Mutating a nanobody against an S-protein homolog

The target is an S-protein homolog from the Brassicaceae, or possibly one domain of it.

Target sequence: MNNLFIFLILFSLCIEHTIGGEIKLVLVNELHNKVLAIRCKSKNDNLGDHDLRVGQSKRFEFSDNVWKTTLFWCNMWQAPSYRVHQRFDAYRSKWKRHLDPTYFWIAREDGVYFREDELYGYKPPVKRYDWNHTAP

Starting nanobody: QVQLVESGGGLVQPGGSLRLSCVDSRSTISRKAANWYRQAPGKERELVAALLLSGITDYADSVKGRFTISRDNAKNTVYLQMRDLKPEDTAVYYCNLFNPETARSSPWGQGTQVTVSS

Modelled complex:
């Protein structure tokens, strides 16, 4: 997962590797009064549990694997009940059309919205999912 | 599956304190979110305190500053410390856990009665 085009990485604290990735995935809480719990994973990586207060976002950076088969999927839960939720594919390698794309997933009261930054102009977010409600 | 036991309720005078406990004998409470709910007769069950997945706590406005939710992983117990109790706090109190690995909430236990008599 190295971005070998960034020679400055060679001078950073070795380390390892926190190399800035070529893909950015940003999850955003635009709910009115609920905490958004998120968990994003791929086959080999777990990006951890995060709680986002209203207006907060979390950014993840990564590179595609060498086979161009990367998939990250995310869960979003509206805390503290966790009964309102959605699970969705958040990034797939076949979606990539540009170098260094940013993918936004935005929790709103009526669903989960998506946008990708474009090279030219702003494209407003589009709703991709309704919220699911888990029965007790 | 999961069996929660709430305890620590009782009769107390206004201004008094109680500490409720919630124990899950079948699984660990670490890495789970935890909630305390209460239900007075004839009313809907309401959330009073939450311990979120990241460890952040949140409270209903009616109990802020008086109630504290906490967890002791060594004792596998979630607590609700209630101070400055008022008659309107009278209710059956229930604990509930959320497991992010299974995306499921625990079944409800029997609850523990708290009675604040004036």
């Amino acid at each position: 997962m190295n971005n070998l085009f960034i020679f400055l990485i060679l001078f950073s604290l070795c380390i390892e590797h926190t190399i800035g990735g070529e893909i950015k995935l940003v999850l955003v809480n635009e709910l009115h009064n609920k905490v958004l719990a998120i968990r994003c994973k791929s086959k080999n990586d777990n990006l951890g549990d995060h709680d986002l207060r209203v207006g907060q976002s979390k950014r993840f950076e990564f590179s595609d694997n060498v086979w161009k088969t990367t998939l990250f999927w995310c869960n979003m839960w509206q805390a503290p009940s966790y009964r309102v939720h959605q699970r969705f594919d958040a990034y797939r390698s076949k979606w990539k059309r540009h170098l260094d794309p940013t993918y936004f997933w935005i929790a709103r009261e009526d669903g989960v919205y998506f946008r990708e930054d474009e090279l030219y102009g702003y494209k407003p977010p589009v709703k991709r999912y309704d919220w699911n409600h888990t029965a007790p | 599956q999961v069996q929660l036991v709430e305890s620590g309720g009782g009769l107390v005078q206004p201004g008094g304190s109680l500490r409720l406990s919630c124990v899950d004998s079948r699984s660990t409470i670490s890495r789970k979110a935890a909630n305390w709910y209460r239900q007075a007769p004839g009313k809907e069950r309401e959330l009073v305190a939450a311990l979120l997945l990241s460890g952040i706590t949140d409270y209903a406005d009616s109990v802020k500053g008086r109630f504290t939710i906490s967890r002791d992983n060594a004792k596998n117990t979630v607590y609700l410390q209630m101070r400055d109790l008022k008659p309107e706090d009278t209710a059956v109190y229930y604990c509930n856990l959320f497991n992010p690995e299974t995306a499921r909430s625990s079944p409800w236990g029997q609850g523990t009665q708290v009675t604040v008599s004036s």

The target's site combines strand residues, including Ala37, Arg39, Asp51 and Trp77, with loop residues, including Val35, Asp49, Arg53, Ala79, Pro80 and Tyr82. Numbering runs sequentially along each chain, without antibody conventions. Each candidate is compared with the parent, the best design up to that point. All structures and binding effects here come from computation rather than measurement.

1. Is N35G likely to make the binder stickier toward the target? Prediction: No, likely less sticky. The binder's Asn35, in CDR1, hydrogen-bonds to the backbone of target Pro80. Glycine has no side chain to reach that far, which may be why the candidate cannot be placed reliably on the target.

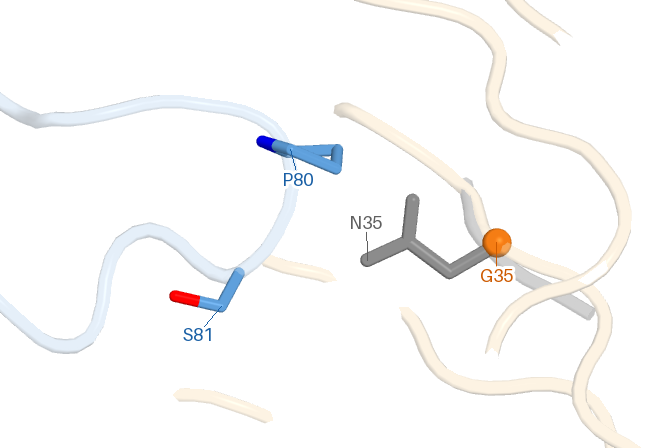
N35G beside target Pro80 and Ser81, with the old side chain gray, the new one orange and target residues blue. Dashes in these pictures mark polar contacts in a single prediction; the text counts only contacts that most of the models share.

2. Does F98N sacrifice binding strength? Prediction: Yes, strength is sacrificed. The binder's Phe98, in CDR3, rests against target Trp77 and Tyr82. Small, polar asparagine is probably a poor partner for those aromatic rings, and the candidate's position is uncertain.

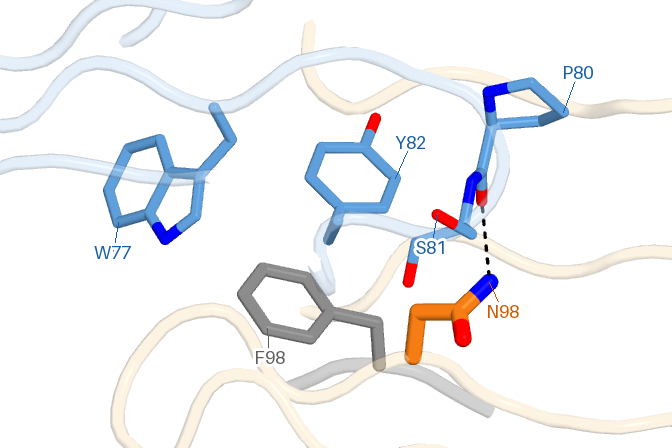
F98N with target Trp77, Pro80 and Tyr82.

3. Does the F98K variant hold on to the target more tightly? Prediction: Seemingly not; its grip loosens greatly. Again no dependable complex emerges. Lysine removes the ring that meets target Trp77 and Tyr82, and burying its charge there would probably be costly.

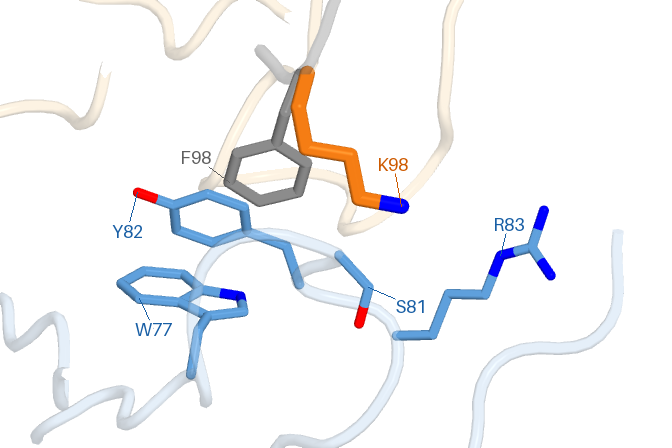
F98K with target Trp77, Tyr82 and Arg83.

4. Is S54A affinity-enhancing, affinity-reducing or affinity-neutral? Prediction: Strongly affinity-enhancing. In CDR2, the binder's Ser54 hydrogen-bonds to target Asp51 through both side chain and backbone. Alanine keeps the backbone bond and lies against target Asp49, His50 and Asp51. Binder Gly55 gains a backbone bond to Asp51, while binder Ile56 meets target Asp51 and Arg53, suggesting that the loop settles closer without the hydroxyl. This candidate becomes the parent.

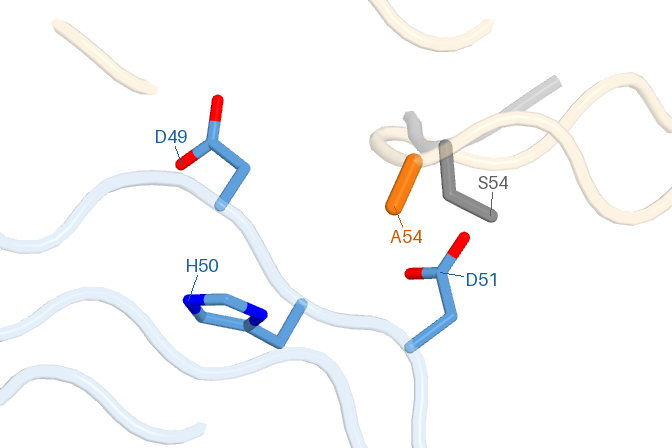
S54A with target Asp49, His50 and Asp51.

5. Does the variant with L52R, D58E and F98Q lose affinity for the target? Prediction: Yes, much affinity is lost. In the parent, CDR2's Leu52 covers target Val35, Ala79 and Pro80, Asp58 forms a salt bridge with target Arg53, and Phe98 meets the aromatic pair. The candidate has no trustworthy placement. Putting charged or polar groups on two nonpolar patches is a plausible cause, but the mutations cannot be judged separately.

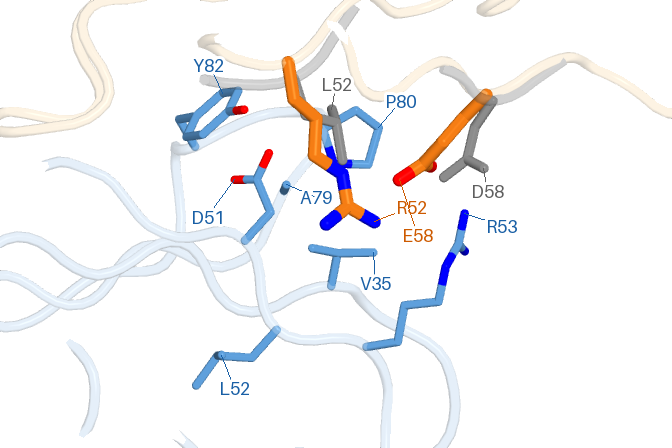
L52R and D58E laid onto the parent's pose, near target Val35, Arg53, Ala79 and Pro80.

6. Is L52M likely to make the binder stickier? Prediction: Yes, likely stickier. Like leucine, the binder's Met52 covers target Val35, Ala79 and Pro80. Binder Ala50 now touches Pro80, and binder Ile56 adds contact with Val35 and a backbone bond to target Asp51. Flexible, nonpolar methionine may let its neighbours fit better. This becomes the parent, carrying S54A and L52M.

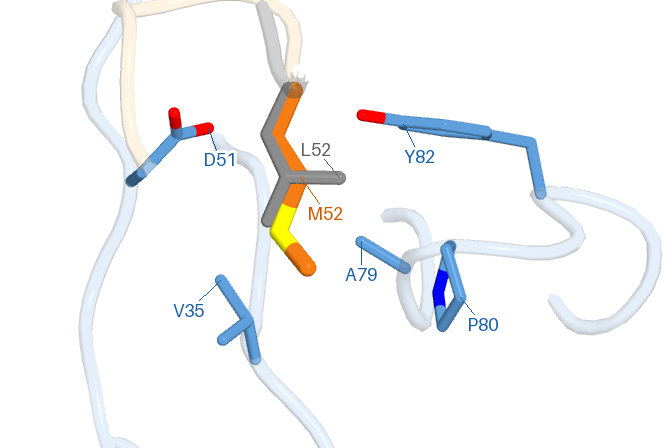
L52M with target Val35, Ala79 and Pro80.

7. Does P100Y sacrifice binding strength? Prediction: Yes, a great deal. The binder's Pro100, in CDR3, sits against target Arg39 and Trp77. Tyrosine leaves Arg39, touches target Ala37, Trp77 and Tyr82, and hydrogen-bonds to Asp51 and Tyr82, while binder Ile56 loses its backbone bond to Asp51. The contacts alone do not explain so large a drop.

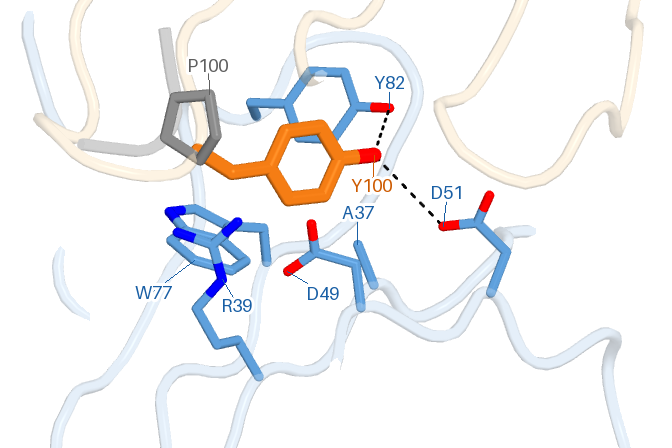
P100Y with target Ala37, Arg39, Asp51, Trp77 and Tyr82.

8. Does the G55Y variant hold on more tightly? Prediction: Seemingly not; its grip stays similar. The binder's Tyr55 keeps glycine's backbone bond to target Asp51 and adds packing and a bond to that residue's backbone. Binder Arg31 and Leu53 gain contacts with target Arg39 and Ala37 respectively, but binder Asn35, Leu47 and Ala50 let go of target Pro80. Gains and losses appear to cancel, and the parent stays.

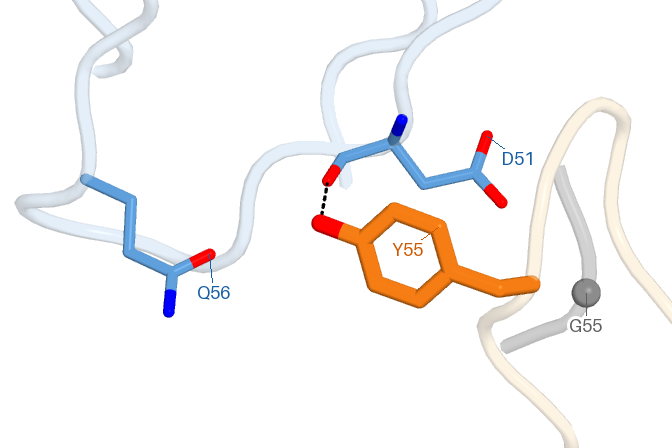
G55Y with target Asp51 and Gln56.

9. Is R104S affinity-enhancing, affinity-reducing or affinity-neutral? Prediction: Affinity-neutral. Neither arginine nor serine at this CDR3 position makes lasting contact with the target, which probably explains why the charge matters little. The mutation is not kept.

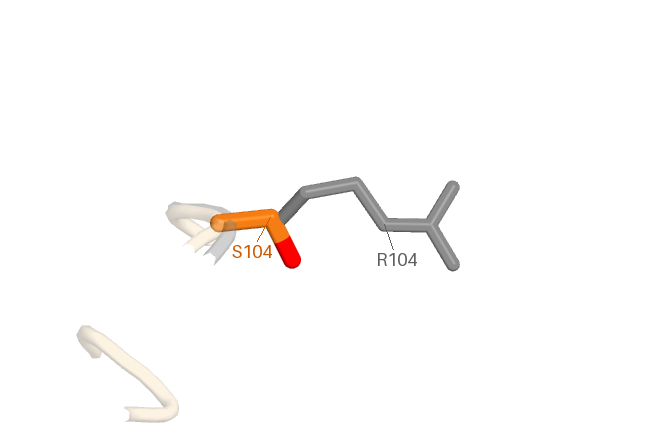
R104S, with no target residue near enough to draw.

10. Does the variant with L53K, I56L and F98I lose affinity? Prediction: Yes, affinity is lost. The binder's Lys53 keeps leucine's contacts with target Trp77 and Tyr82 and forms a salt bridge with Asp49, but approaches the like-charged Arg39. Leu56 reproduces isoleucine's contacts, whereas Ile98 gives up Trp77 and only grazes Tyr82. Binder Leu47, Ala50 and Met52 all leave target Pro80. The lost packing may outweigh the new polar links, including binder Thr57 and Asp58 to target Arg53.

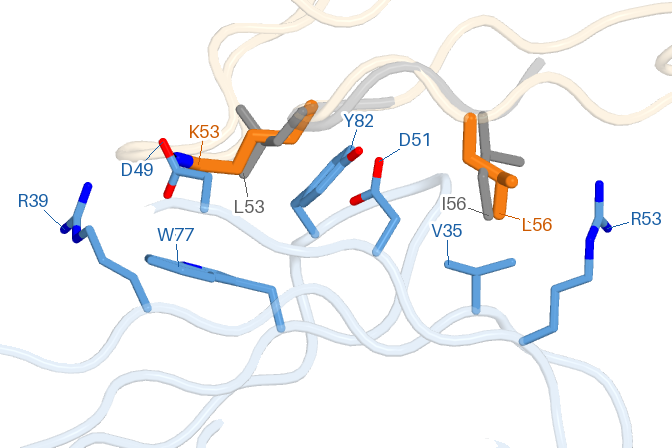
L53K and I56L with target Val35, Arg39, Asp49, Asp51, Trp77 and Tyr82.

11. Is N35P likely to make the binder stickier? Prediction: No, likely less sticky. Proline cannot donate asparagine's hydrogen bond and scarcely reaches target Pro80, which binder Met52 also leaves. A salt bridge from binder Asp58 to target Arg53 apparently does not compensate. As with glycine, too little side chain may extend toward Pro80.

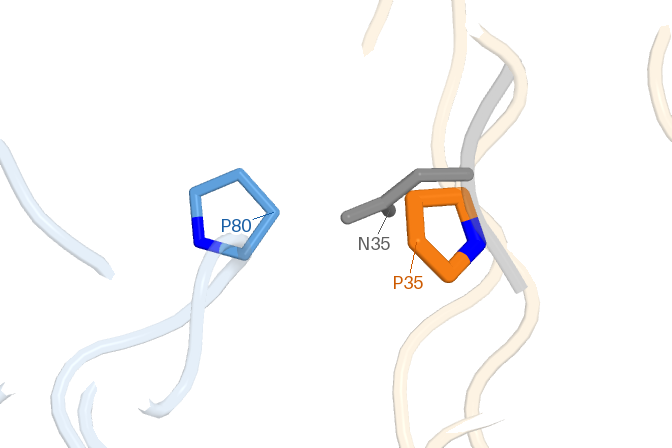
N35P with target Pro80.

12. Does combining N35L, M52F and F98V sacrifice binding strength? Prediction: No, strength is roughly preserved. The binder's Leu35 trades a hydrogen bond for packing on target Pro80, and Phe52 covers the same patch as methionine. Val98 keeps target Tyr82 but loses Trp77. Elsewhere, binder Thr57 and Asp58 engage target Arg53, while binder Ala50 and Pro100 lose contacts. These effects may balance, and the parent stays.

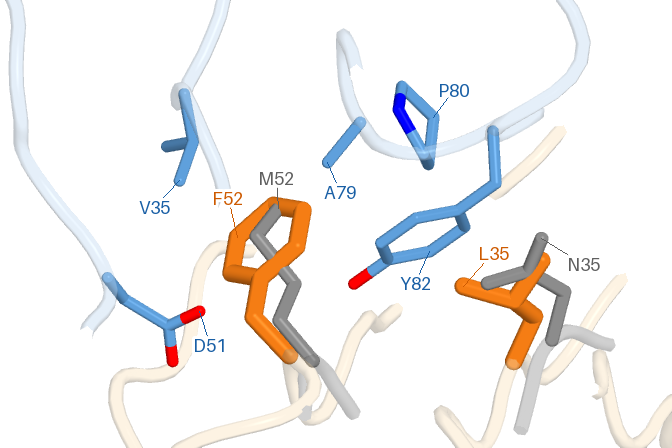
M52F and N35L with target Val35, Ala79 and Pro80.

13. Does the L53F variant hold on more tightly? Prediction: Seemingly not; its grip loosens sharply. The binder's Phe53 adds target Ala37 and Asp49 to leucine's partners, Trp77 and Tyr82, but loses the backbone bond to Tyr82. Binder Gly55 and Ile56 lose their bonds to target Asp51, and Met52 leaves target Pro80. The bulky ring may push CDR2 out of position.

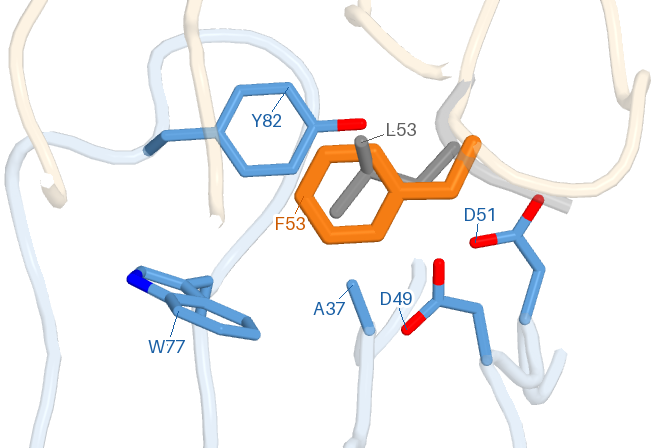
L53F with target Ala37, Asp49, Trp77 and Tyr82.

14. Is the combination of R31K, I56W and F98L affinity-enhancing, affinity-reducing or affinity-neutral? Prediction: Strongly affinity-reducing. In CDR1, Lys31 only brushes target Arg39 and Asp49, where arginine sat close to the like-charged Arg39. The binder's Trp56 keeps target Asp51 and Arg53 but loses Val35, and Leu98 keeps Tyr82 but loses Trp77. Binder Met52 also leaves target Pro80. Thinner nonpolar packing may be responsible, though no single mutation can be blamed.

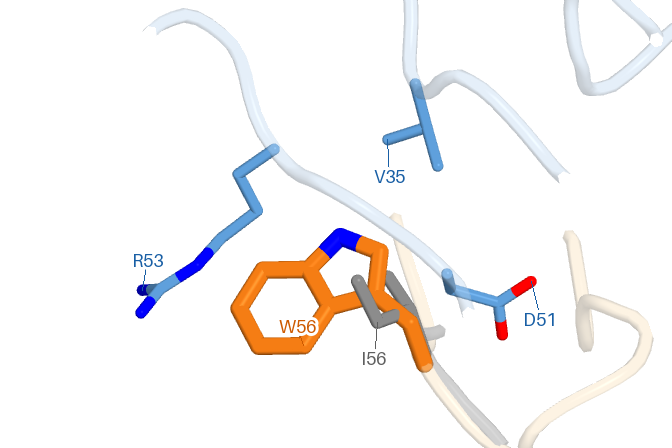
I56W with target Val35, Asp51 and Arg53.

15. Does the variant with L53V, N99S and P100Y lose affinity? Prediction: No, it gains affinity. The binder's Val53 withdraws from target Trp77 and Tyr82 and makes a backbone bond to Asp51, as binder Gly55 and Ile56 lose theirs. Tyr100 spreads across target Ala37, Asp49, Asp51, Trp77 and Tyr82, hydrogen-bonding to Asp51 and Tyr82. Position 99 has no stable target contact before or after. Since P100Y alone fares badly, the smaller valine may make room for tyrosine, although a role for N99S cannot be excluded. All three mutations are kept.

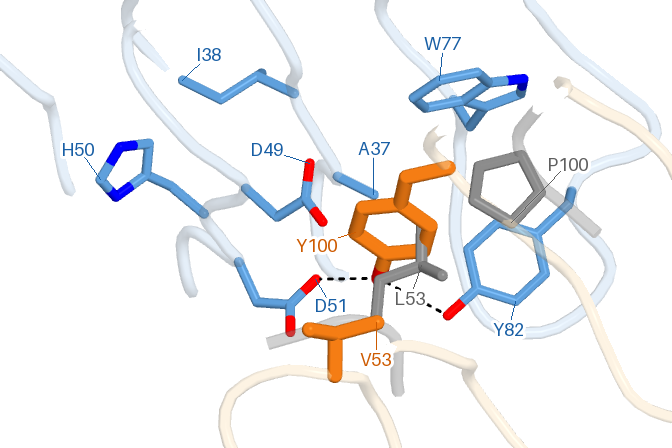
P100Y and L53V with target Ala37, Asp49, Asp51, Trp77 and Tyr82.

The best design overall carries L52M, L53V, S54A, N99S and P100Y. It has a confidently modelled interface and is predicted to bind far better than the starting nanobody.

Final sequence: QVQLVESGGGLVQPGGSLRLSCVDSRSTISRKAANWYRQAPGKERELVAALMVAGITDYADSVKGRFTISRDNAKNTVYLQMRDLKPEDTAVYYCNLFSYETARSSPWGQGTQVTVSS

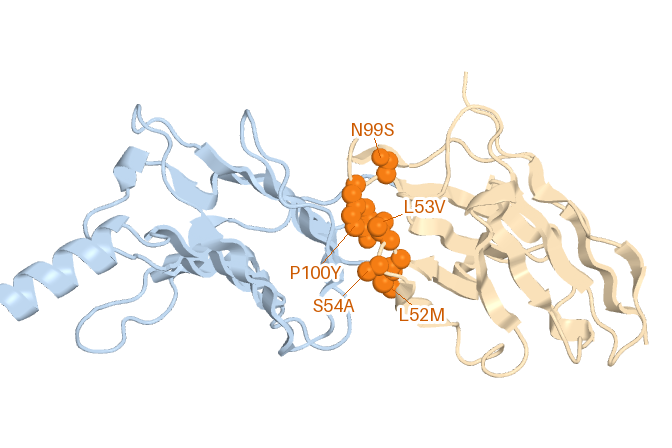
The whole final complex, with the target pale blue, the binder pale orange and side chains that differ from the start as orange spheres.

What does this target want from a binder? The predictions favor nonpolar cover for its Val35, Ala79 and Pro80, supplied by binder Met52 with Leu47, Ala50 and Ile56, and a side chain at binder position 35 that reaches Pro80, such as asparagine. Around target Asp51 they favor backbone hydrogen bonds from CDR2, with small, nonpolar alanine at binder position 54. For target Trp77 and Tyr82 they favor binder Phe98, joined by Tyr100 when Val53 and Ser99 accompany it.

They disfavor glycine or proline at binder position 35, asparagine or lysine at 98, phenylalanine at 53, and Tyr100 introduced alone. Extra contacts are no guarantee of better predicted binding, especially when the binder's Met52 slips off the target's Pro80.